# Questions and answers on a binder for a mercury-resistance regulator

The target is the mercuric resistance operon regulatory protein from Alphaproteobacteria, a bacterial regulator that switches mercury-resistance genes in response to mercury.

Target sequence: MIAIGEASRRSGVGIETIRYYEREGVVPRPVRAANNRRLYSEDDVGRLRFLKRCRDLGFPLADAKALLELSHRDDDECQSVKTIAERHTAKVREKIEELQRLEAALAELTRNCSDGNVSCPMLNRLSR

The site combines helix residues (I4, G5, E6, R9, I15, E16, T17, R19, Y20, R23), strand residues (R32, N36, R37, R38) and loop residues (A3, N35). Arginines dominate it, with a few apolar and aromatic side chains between them.

The binder is a 78-residue helical minibinder. Its helix 1 lies along much of the site, while helix 3, the loop after it and helix 4 cover the rest.

Starting design: MDFENLSEAELDRLFDEMMDAEFFARQGDEELAREFYELLSELSPENMEKLAEYFEGYGISREEFRGYVDFFVERFGQ

Every structure and outcome below is a model's computed opinion of the interface, not a laboratory measurement. The template is the best design so far, and each step is compared with it.

## 1. F15Y + G59D

Problem: In the binder's helix 1, F15 packs against the target's I4, I15 and R19. In the loop after helix 3, the backbone of G59 hydrogen-bonds with R9. With F15Y + G59D, is the binder predicted to become less sticky toward the target?

Solution: Yes, far less sticky, by prediction. The template stays as it is. The model finds no reliable placement for the variant, so its new contacts cannot be read. One possible reason is that tyrosine brings a polar hydroxyl to a largely apolar contact, but the step does not separate the two substitutions.

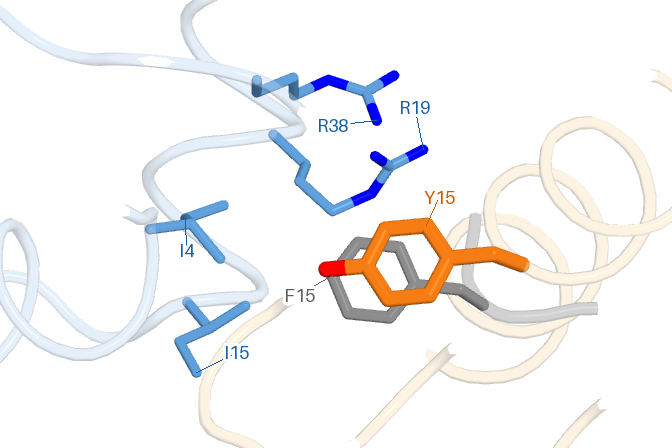
Close-up of F15Y with target residues I4, I15, R19 and R38; the old side chain is gray, the new one orange and the target's residues blue. These views use one predicted model apiece and draw its polar contacts as dashes; the text follows the consensus of the predictions, so the two can differ.

## 2. F15E

Problem: F15 is substituted again, this time alone, and its partners are still I4, I15 and R19. Does F15E sacrifice predicted binding strength?

Solution: Yes, the model expects strength to be sacrificed, by a plain margin, and the template is kept. The pose is too uncertain to show what E15 touches. Glutamate probably gives up the apolar contact with I4 and I15, and a possible attraction to R19 does not appear to make up for it.

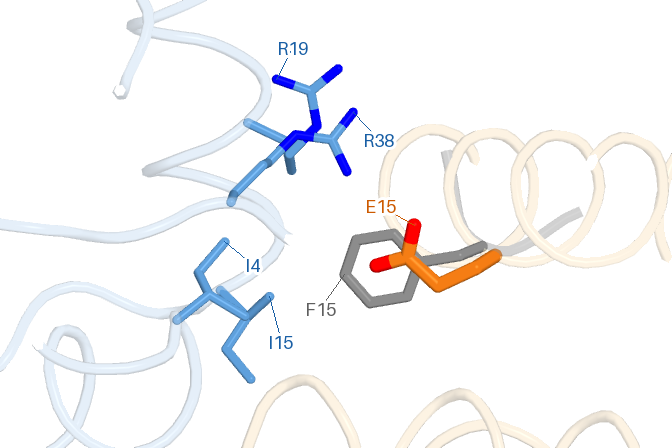
Close-up of F15E, laid onto the earlier design's pose, with target residues I4, I15, R19 and R38.

## 3. D20M + Y54R

Problem: D20, in helix 1, forms a salt bridge with the target's R23. Y54, in helix 3, packs on R37. Does D20M + Y54R make this binder stickier to the target in the model's view?

Solution: Yes, much stickier, by prediction, and this variant becomes the new template. M20 now packs on R19, Y20 and R23, and R54 hydrogen-bonds to the backbone of N35. Elsewhere, the binder's Y68 gains contacts with I15 and E16, while D12 loses its salt bridges with R32 and R38, and Y58 its hydrogen bond to R38. The broader contact of methionine may outweigh the lost charge pair, though the pair of substitutions is only tested together.

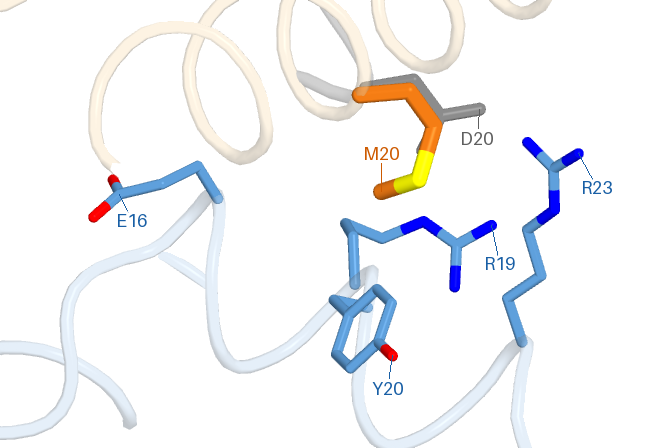
Close-up of D20M with target residues E16, R19, Y20 and R23.

## 4. D16A + R26M

Problem: Both residues are in helix 1. D16 forms salt bridges with the target's R19 and R38, whereas R26 makes only slight contact with E16. What happens to predicted binding in the D16A + R26M variant?

Solution: It likely goes down, and by a large amount, so the template is unchanged. No trustworthy pose emerges to show the new contacts. Alanine cannot pair with arginine, so the loss of the charge at position 16 is a plausible cause, but R26M may contribute.

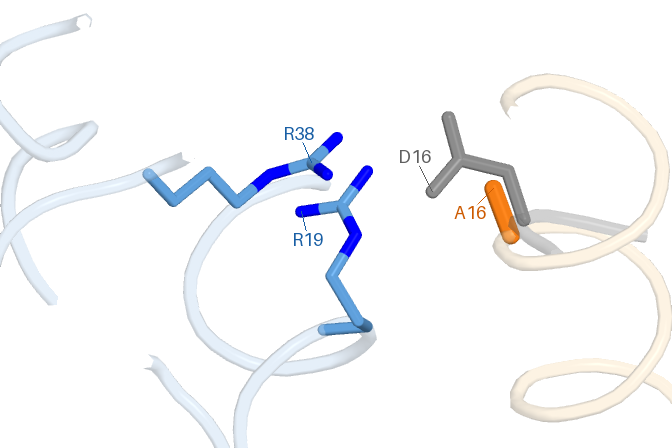
Close-up of D16A, laid onto the earlier design's pose, with target residues R19 and R38.

## 5. F23M + F24D + E64L

Problem: In helix 1, F23 packs on the target's E16, T17 and Y20, and its neighbor F24 packs on Y20. In helix 4, E64 forms a salt bridge with R9. With F23M + F24D + E64L, does the binder become less sticky, according to the model?

Solution: Yes, far less sticky, by prediction, and the template remains in place. The variant's position on the target is unresolved. Leucine cannot keep the charge pair with R9, which may be part of the problem, but three substitutions change at once and none can be singled out.

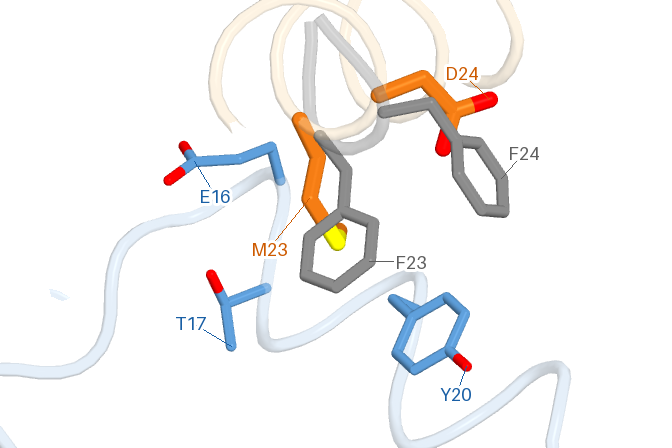
Close-up of F23M and F24D, laid onto the earlier design's pose, with target residues E16, T17 and Y20.

## 6. R26H + E64D + Y68W

Problem: R26 still touches E16 only lightly, and E64 still pairs with R9. Y68, in helix 4, packs on I15 and hydrogen-bonds to E16. Does R26H + E64D + Y68W sacrifice predicted binding strength?

Solution: Yes, a great deal of strength is expected to be lost, and the template carries on unaltered. The model cannot place this variant with confidence. Aspartate keeps the negative charge but is shorter than glutamate, so it may reach R9 less well; the effects of the other two substitutions remain mixed in.

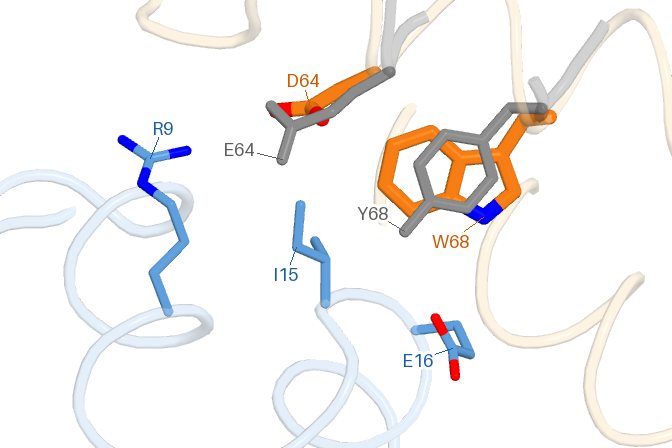
Close-up of Y68W and E64D, laid onto the earlier design's pose, with target residues R9, I15 and E16.

## 7. F23Y + I60V

Problem: F23 packs on E16, T17 and Y20. I60, in the loop after helix 3, packs on I15. Does F23Y + I60V make this binder stickier to the target, by prediction?

Solution: No, it is predicted to be far less sticky, and the template stands. The new contacts are unknown because the pose is unreliable. Valine is smaller than isoleucine and may fill the space beside I15 less well, but nothing here shows which substitution matters.

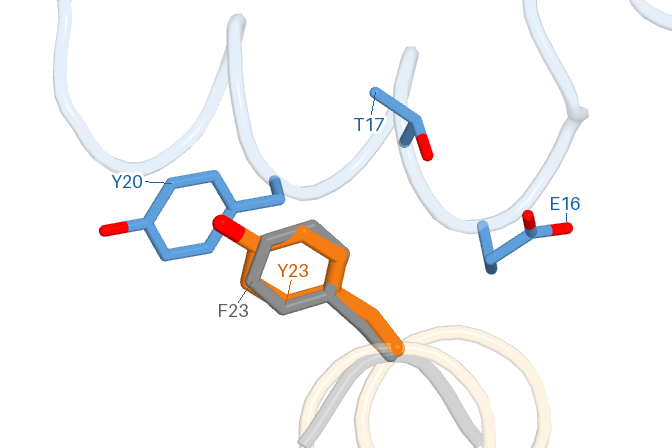
Close-up of F23Y, laid onto the earlier design's pose, with target residues E16, T17 and Y20.

## 8. M19V

Problem: M19, in helix 1, packs on the target's I15, E16 and R19. What happens to predicted binding in the M19V variant?

Solution: It likely goes down sharply, and the template is retained. This is a single substitution, so the predicted loss belongs to it, although no dependable pose shows how. Valine is shorter than methionine and probably cannot cover the same three residues.

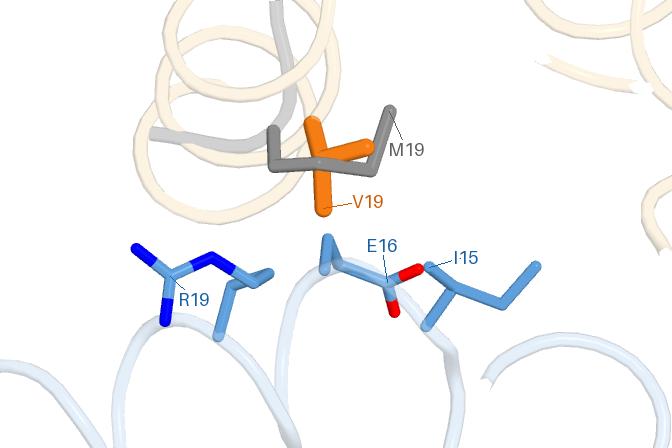
Close-up of M19V, laid onto the earlier design's pose, with target residues I15, E16 and R19.

## 9. Y58E

Problem: Y58, in helix 3, packs on the target's I4 and R37, and its backbone hydrogen-bonds with the backbones of I4 and G5. With Y58E, is the binder predicted to become less sticky?

Solution: No, it is predicted to become stickier, by a plain margin, and it is the new template. E58 keeps the backbone bonds and the contact with I4, and adds a salt bridge with R38 and a hydrogen bond to that residue's backbone. D12 regains its salt bridges with R32 and R38. F15 shifts from I4 and I15 to R38, and Y68 loses its packing on I15. A negative charge likely suits this arginine-rich corner.

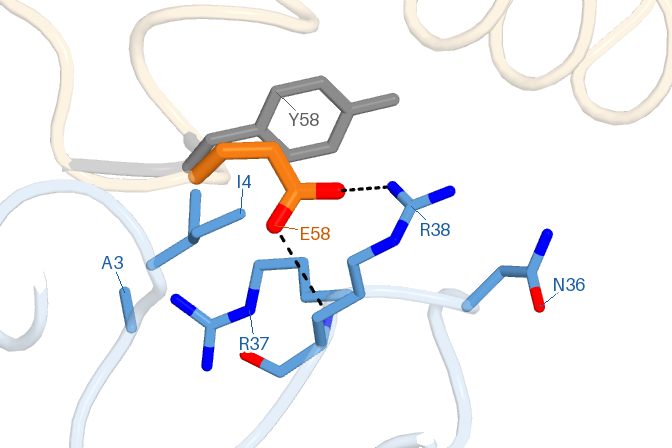
Close-up of Y58E with target residues A3, I4, N36, R37 and R38.

## 10. G59Y

Problem: G59 has no side chain, and its backbone hydrogen-bonds with R9. Does G59Y sacrifice predicted binding strength?

Solution: Yes, strength is heavily sacrificed in the prediction, and the template does not change. The model loses its grip on the pose, so the fate of the R9 bond is unknown. A large aromatic ring probably crowds a spot where glycine leaves room.

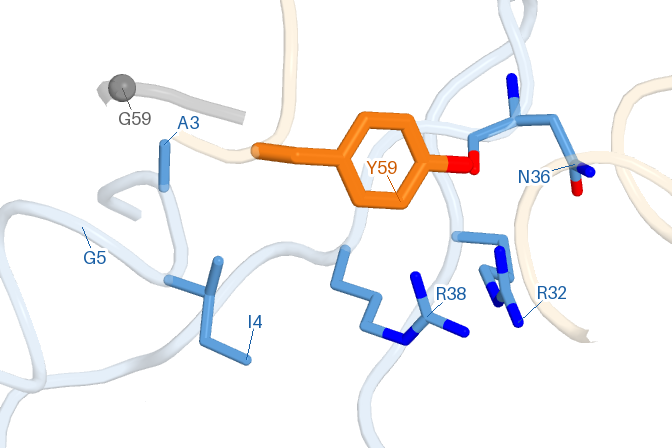
Close-up of G59Y, laid onto the earlier design's pose, with target residues A3, I4, G5, R32, N36 and R38.

## 11. M20Y + E58V

Problem: M20 packs on R19, Y20 and R23. E58 forms a salt bridge with R38, bonds to that residue's backbone and packs on I4, while its own backbone bonds with I4 and G5. Does M20Y + E58V make this binder stickier, as the model sees it?

Solution: No, much less sticky, by prediction, and the template holds. The variant has no well-defined pose to inspect. Valine cannot form the salt bridge with R38, a likely cost, though M20Y may also do harm.

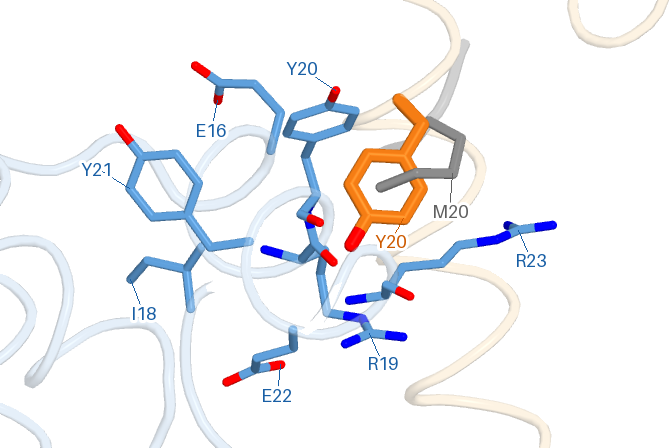
Close-up of M20Y, laid onto the earlier design's pose, with target residues E16, I18, R19, Y20, Y21, E22 and R23.

## 12. F23M + R54A + G57Q

Problem: F23 packs on E16, T17 and Y20. In helix 3, R54 hydrogen-bonds to the backbone of N36 despite sitting near the like-charged R32 and R38, and the backbone of G57 bonds with R37. What happens to predicted binding in the F23M + R54A + G57Q variant?

Solution: It likely goes down by a wide margin, so the template is kept. M23 loses T17, A54 has no lasting contact, and Q57 only grazes A3, N35 and R37. E22 also stops packing on E16, and F24 on Y20. Contact thins at several places, which fits the prediction without assigning blame.

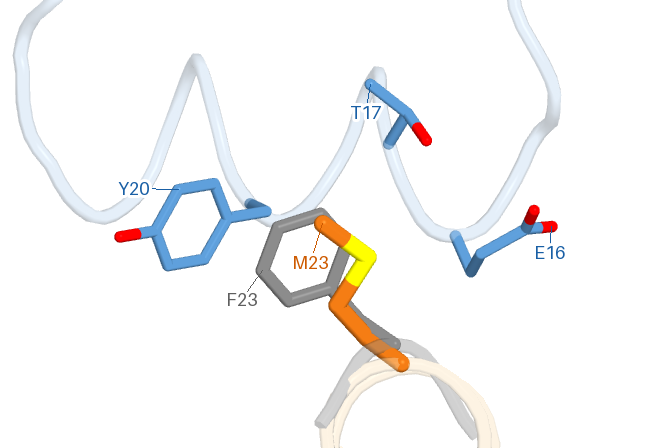
Close-up of F23M with target residues E16, T17 and Y20.

## 13. F23H + E64D

Problem: F23 keeps its contacts with E16, T17 and Y20, and E64 its salt bridge with R9. With F23H + E64D, is the binder predicted to become less sticky?

Solution: Yes, plainly less sticky, by prediction, and the template remains. H23 still packs on E16 and Y20 but not T17, while D64 has no stable partner. The shorter aspartate probably falls short of R9, though F23H may share the cost.

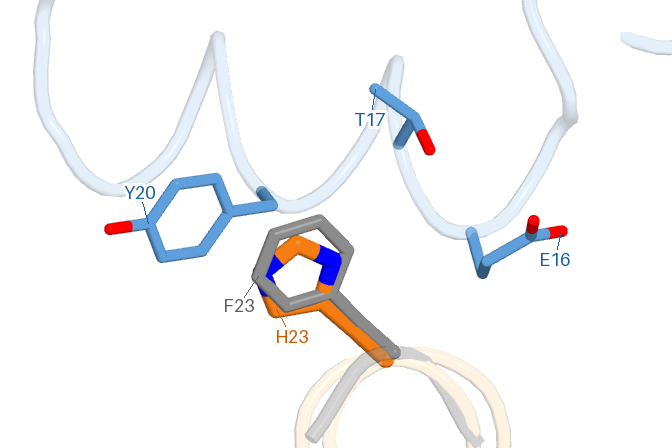
Close-up of F23H with target residues E16, T17 and Y20.

## 14. F23Y + F24H + R54K

Problem: F23 packs on E16, T17 and Y20, F24 packs on Y20, and R54 bonds to the backbone of N36 near R32 and R38. Does F23Y + F24H + R54K sacrifice predicted binding strength?

Solution: No, strength is predicted to improve, by a plain margin, and this variant becomes the template. Y23 and H24 keep all the packing of the residues they replace. K54 loses the bond to N36 and still sits near the two arginines, and E58 now packs on R38 instead of I4. These contacts do not explain the gain, and the three substitutions cannot be ranked.

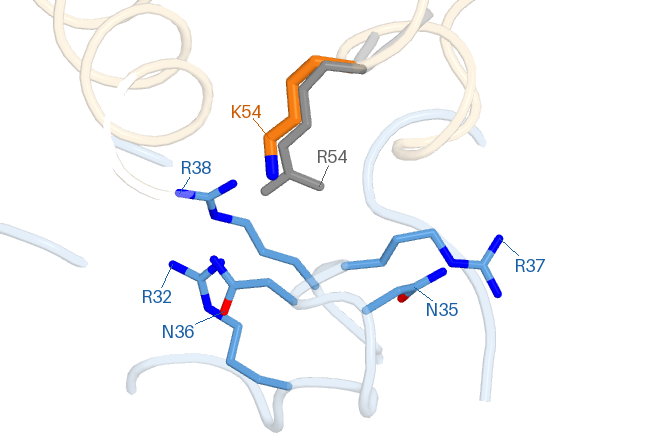
Close-up of R54K with target residues R32, N35, N36, R37 and R38.

## 15. R66Q + Y68F

Problem: Both residues are in helix 4. R66 has no lasting contact with the target, and Y68 only brushes I15 and E16. Does R66Q + Y68F make this binder stickier, by prediction?

Solution: No, about equally sticky, in the model's estimate, and the template is left as it is. Q66 remains without a partner, while F68 packs on I15. The positions probably contribute little in this template, so changing them matters little.

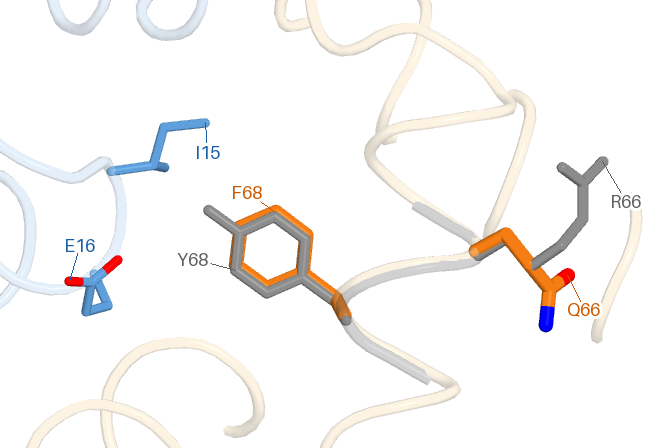
Close-up of Y68F and R66Q with target residues I15 and E16.

## 16. E8D + E58Q + Y68G

Problem: E8, in helix 1, packs on N36. E58 pairs with R38 and bonds to its backbone, and Y68 touches I15 and E16 weakly. What happens to predicted binding in the E8D + E58Q + Y68G variant?

Solution: It likely goes down, far below the template, which stays. No firm pose is available for comparison. Glutamine is close to glutamate in size but lacks its charge, so losing the salt bridge with R38 is a reasonable suspect among the three substitutions.

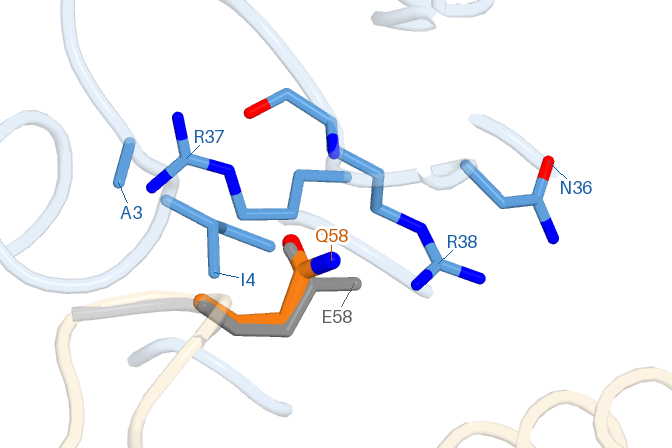
Close-up of E58Q, laid onto the earlier design's pose, with target residues A3, I4, N36, R37 and R38.

## 17. M19H + M20K + G57Q

Problem: M19 packs on I15, E16 and R19, M20 packs on R19, Y20 and R23, and the backbone of G57 bonds with R37. With M19H + M20K + G57Q, does the binder become less sticky in the prediction?

Solution: Yes, far less sticky, by prediction, and the template is final. H19 keeps only I15, K20 packs on E16 alone, and Q57 merely skims A3, N35 and R37. D16 trades its salt bridge with R23 for one with R38, and F15 trades R19 for I4 and I15. A lysine near R19 and R23 is probably unfavorable, but the substitutions are not separated.

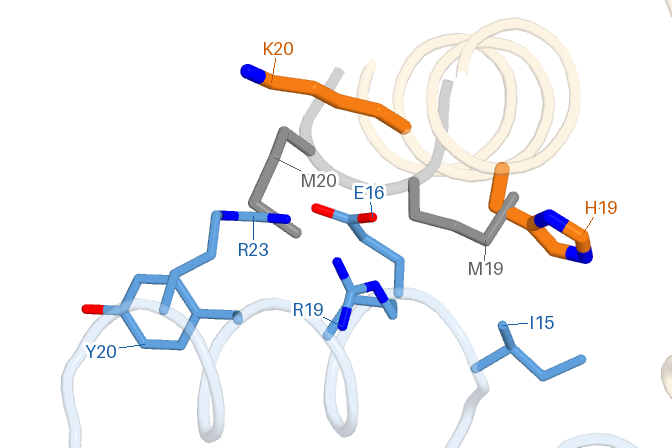
Close-up of M20K and M19H with target residues I15, E16, R19, Y20 and R23.

## The overall best design

The best-ranked design is the variant from step 14, predicted to be far better than the start. It carries D20M, F23Y, F24H, Y54K and Y58E relative to the starting sequence.

Final design: MDFENLSEAELDRLFDEMMMAEYHARQGDEELAREFYELLSELSPENMEKLAEKFEGEGISREEFRGYVDFFVERFGQ

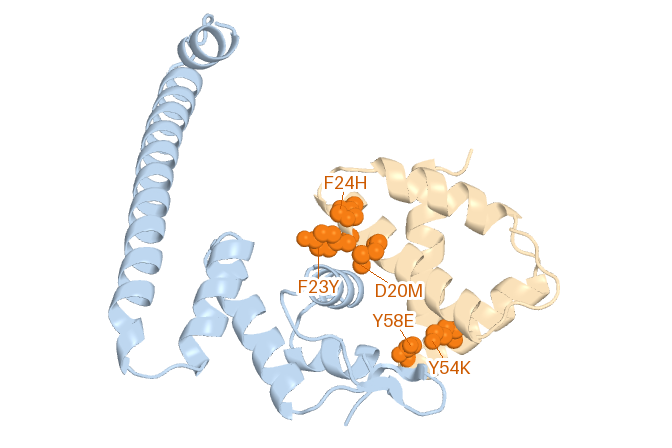
The whole final complex, with the target pale blue, the binder pale orange and the side chains that differ from the start shown as orange spheres.

## What does this target want from a binder?

The predictions favor acids facing the arginines. E58 has the clearest support, since Y58E gains on its own; valine and glutamine there appear only in weaker combinations. D12, D16 and E64 also pair with arginines, and replacements at 16 and 64 appear only in losing combinations, even when aspartate keeps the charge at 64.

Along helix 1, the predictions favor apolar or aromatic bulk. F15 should not become glutamate, and M19 should not become valine, as both single substitutions show. Methionine at 20 and an aromatic ring at 23 look suitable, but the evidence comes from combinations: tyrosine at 23 appears in one losing step and one winning step.

Glycine is the safer choice at 59, where tyrosine alone is predicted to be costly, and probably at 57, where glutamine appears only in losing mixtures. Position 54 accepts arginine or lysine within winning combinations, despite the nearby arginines. Position 68 tolerates phenylalanine in the final template. The main things to avoid are losing acids that face arginines, shrinking the helix 1 contacts and adding bulk at G59.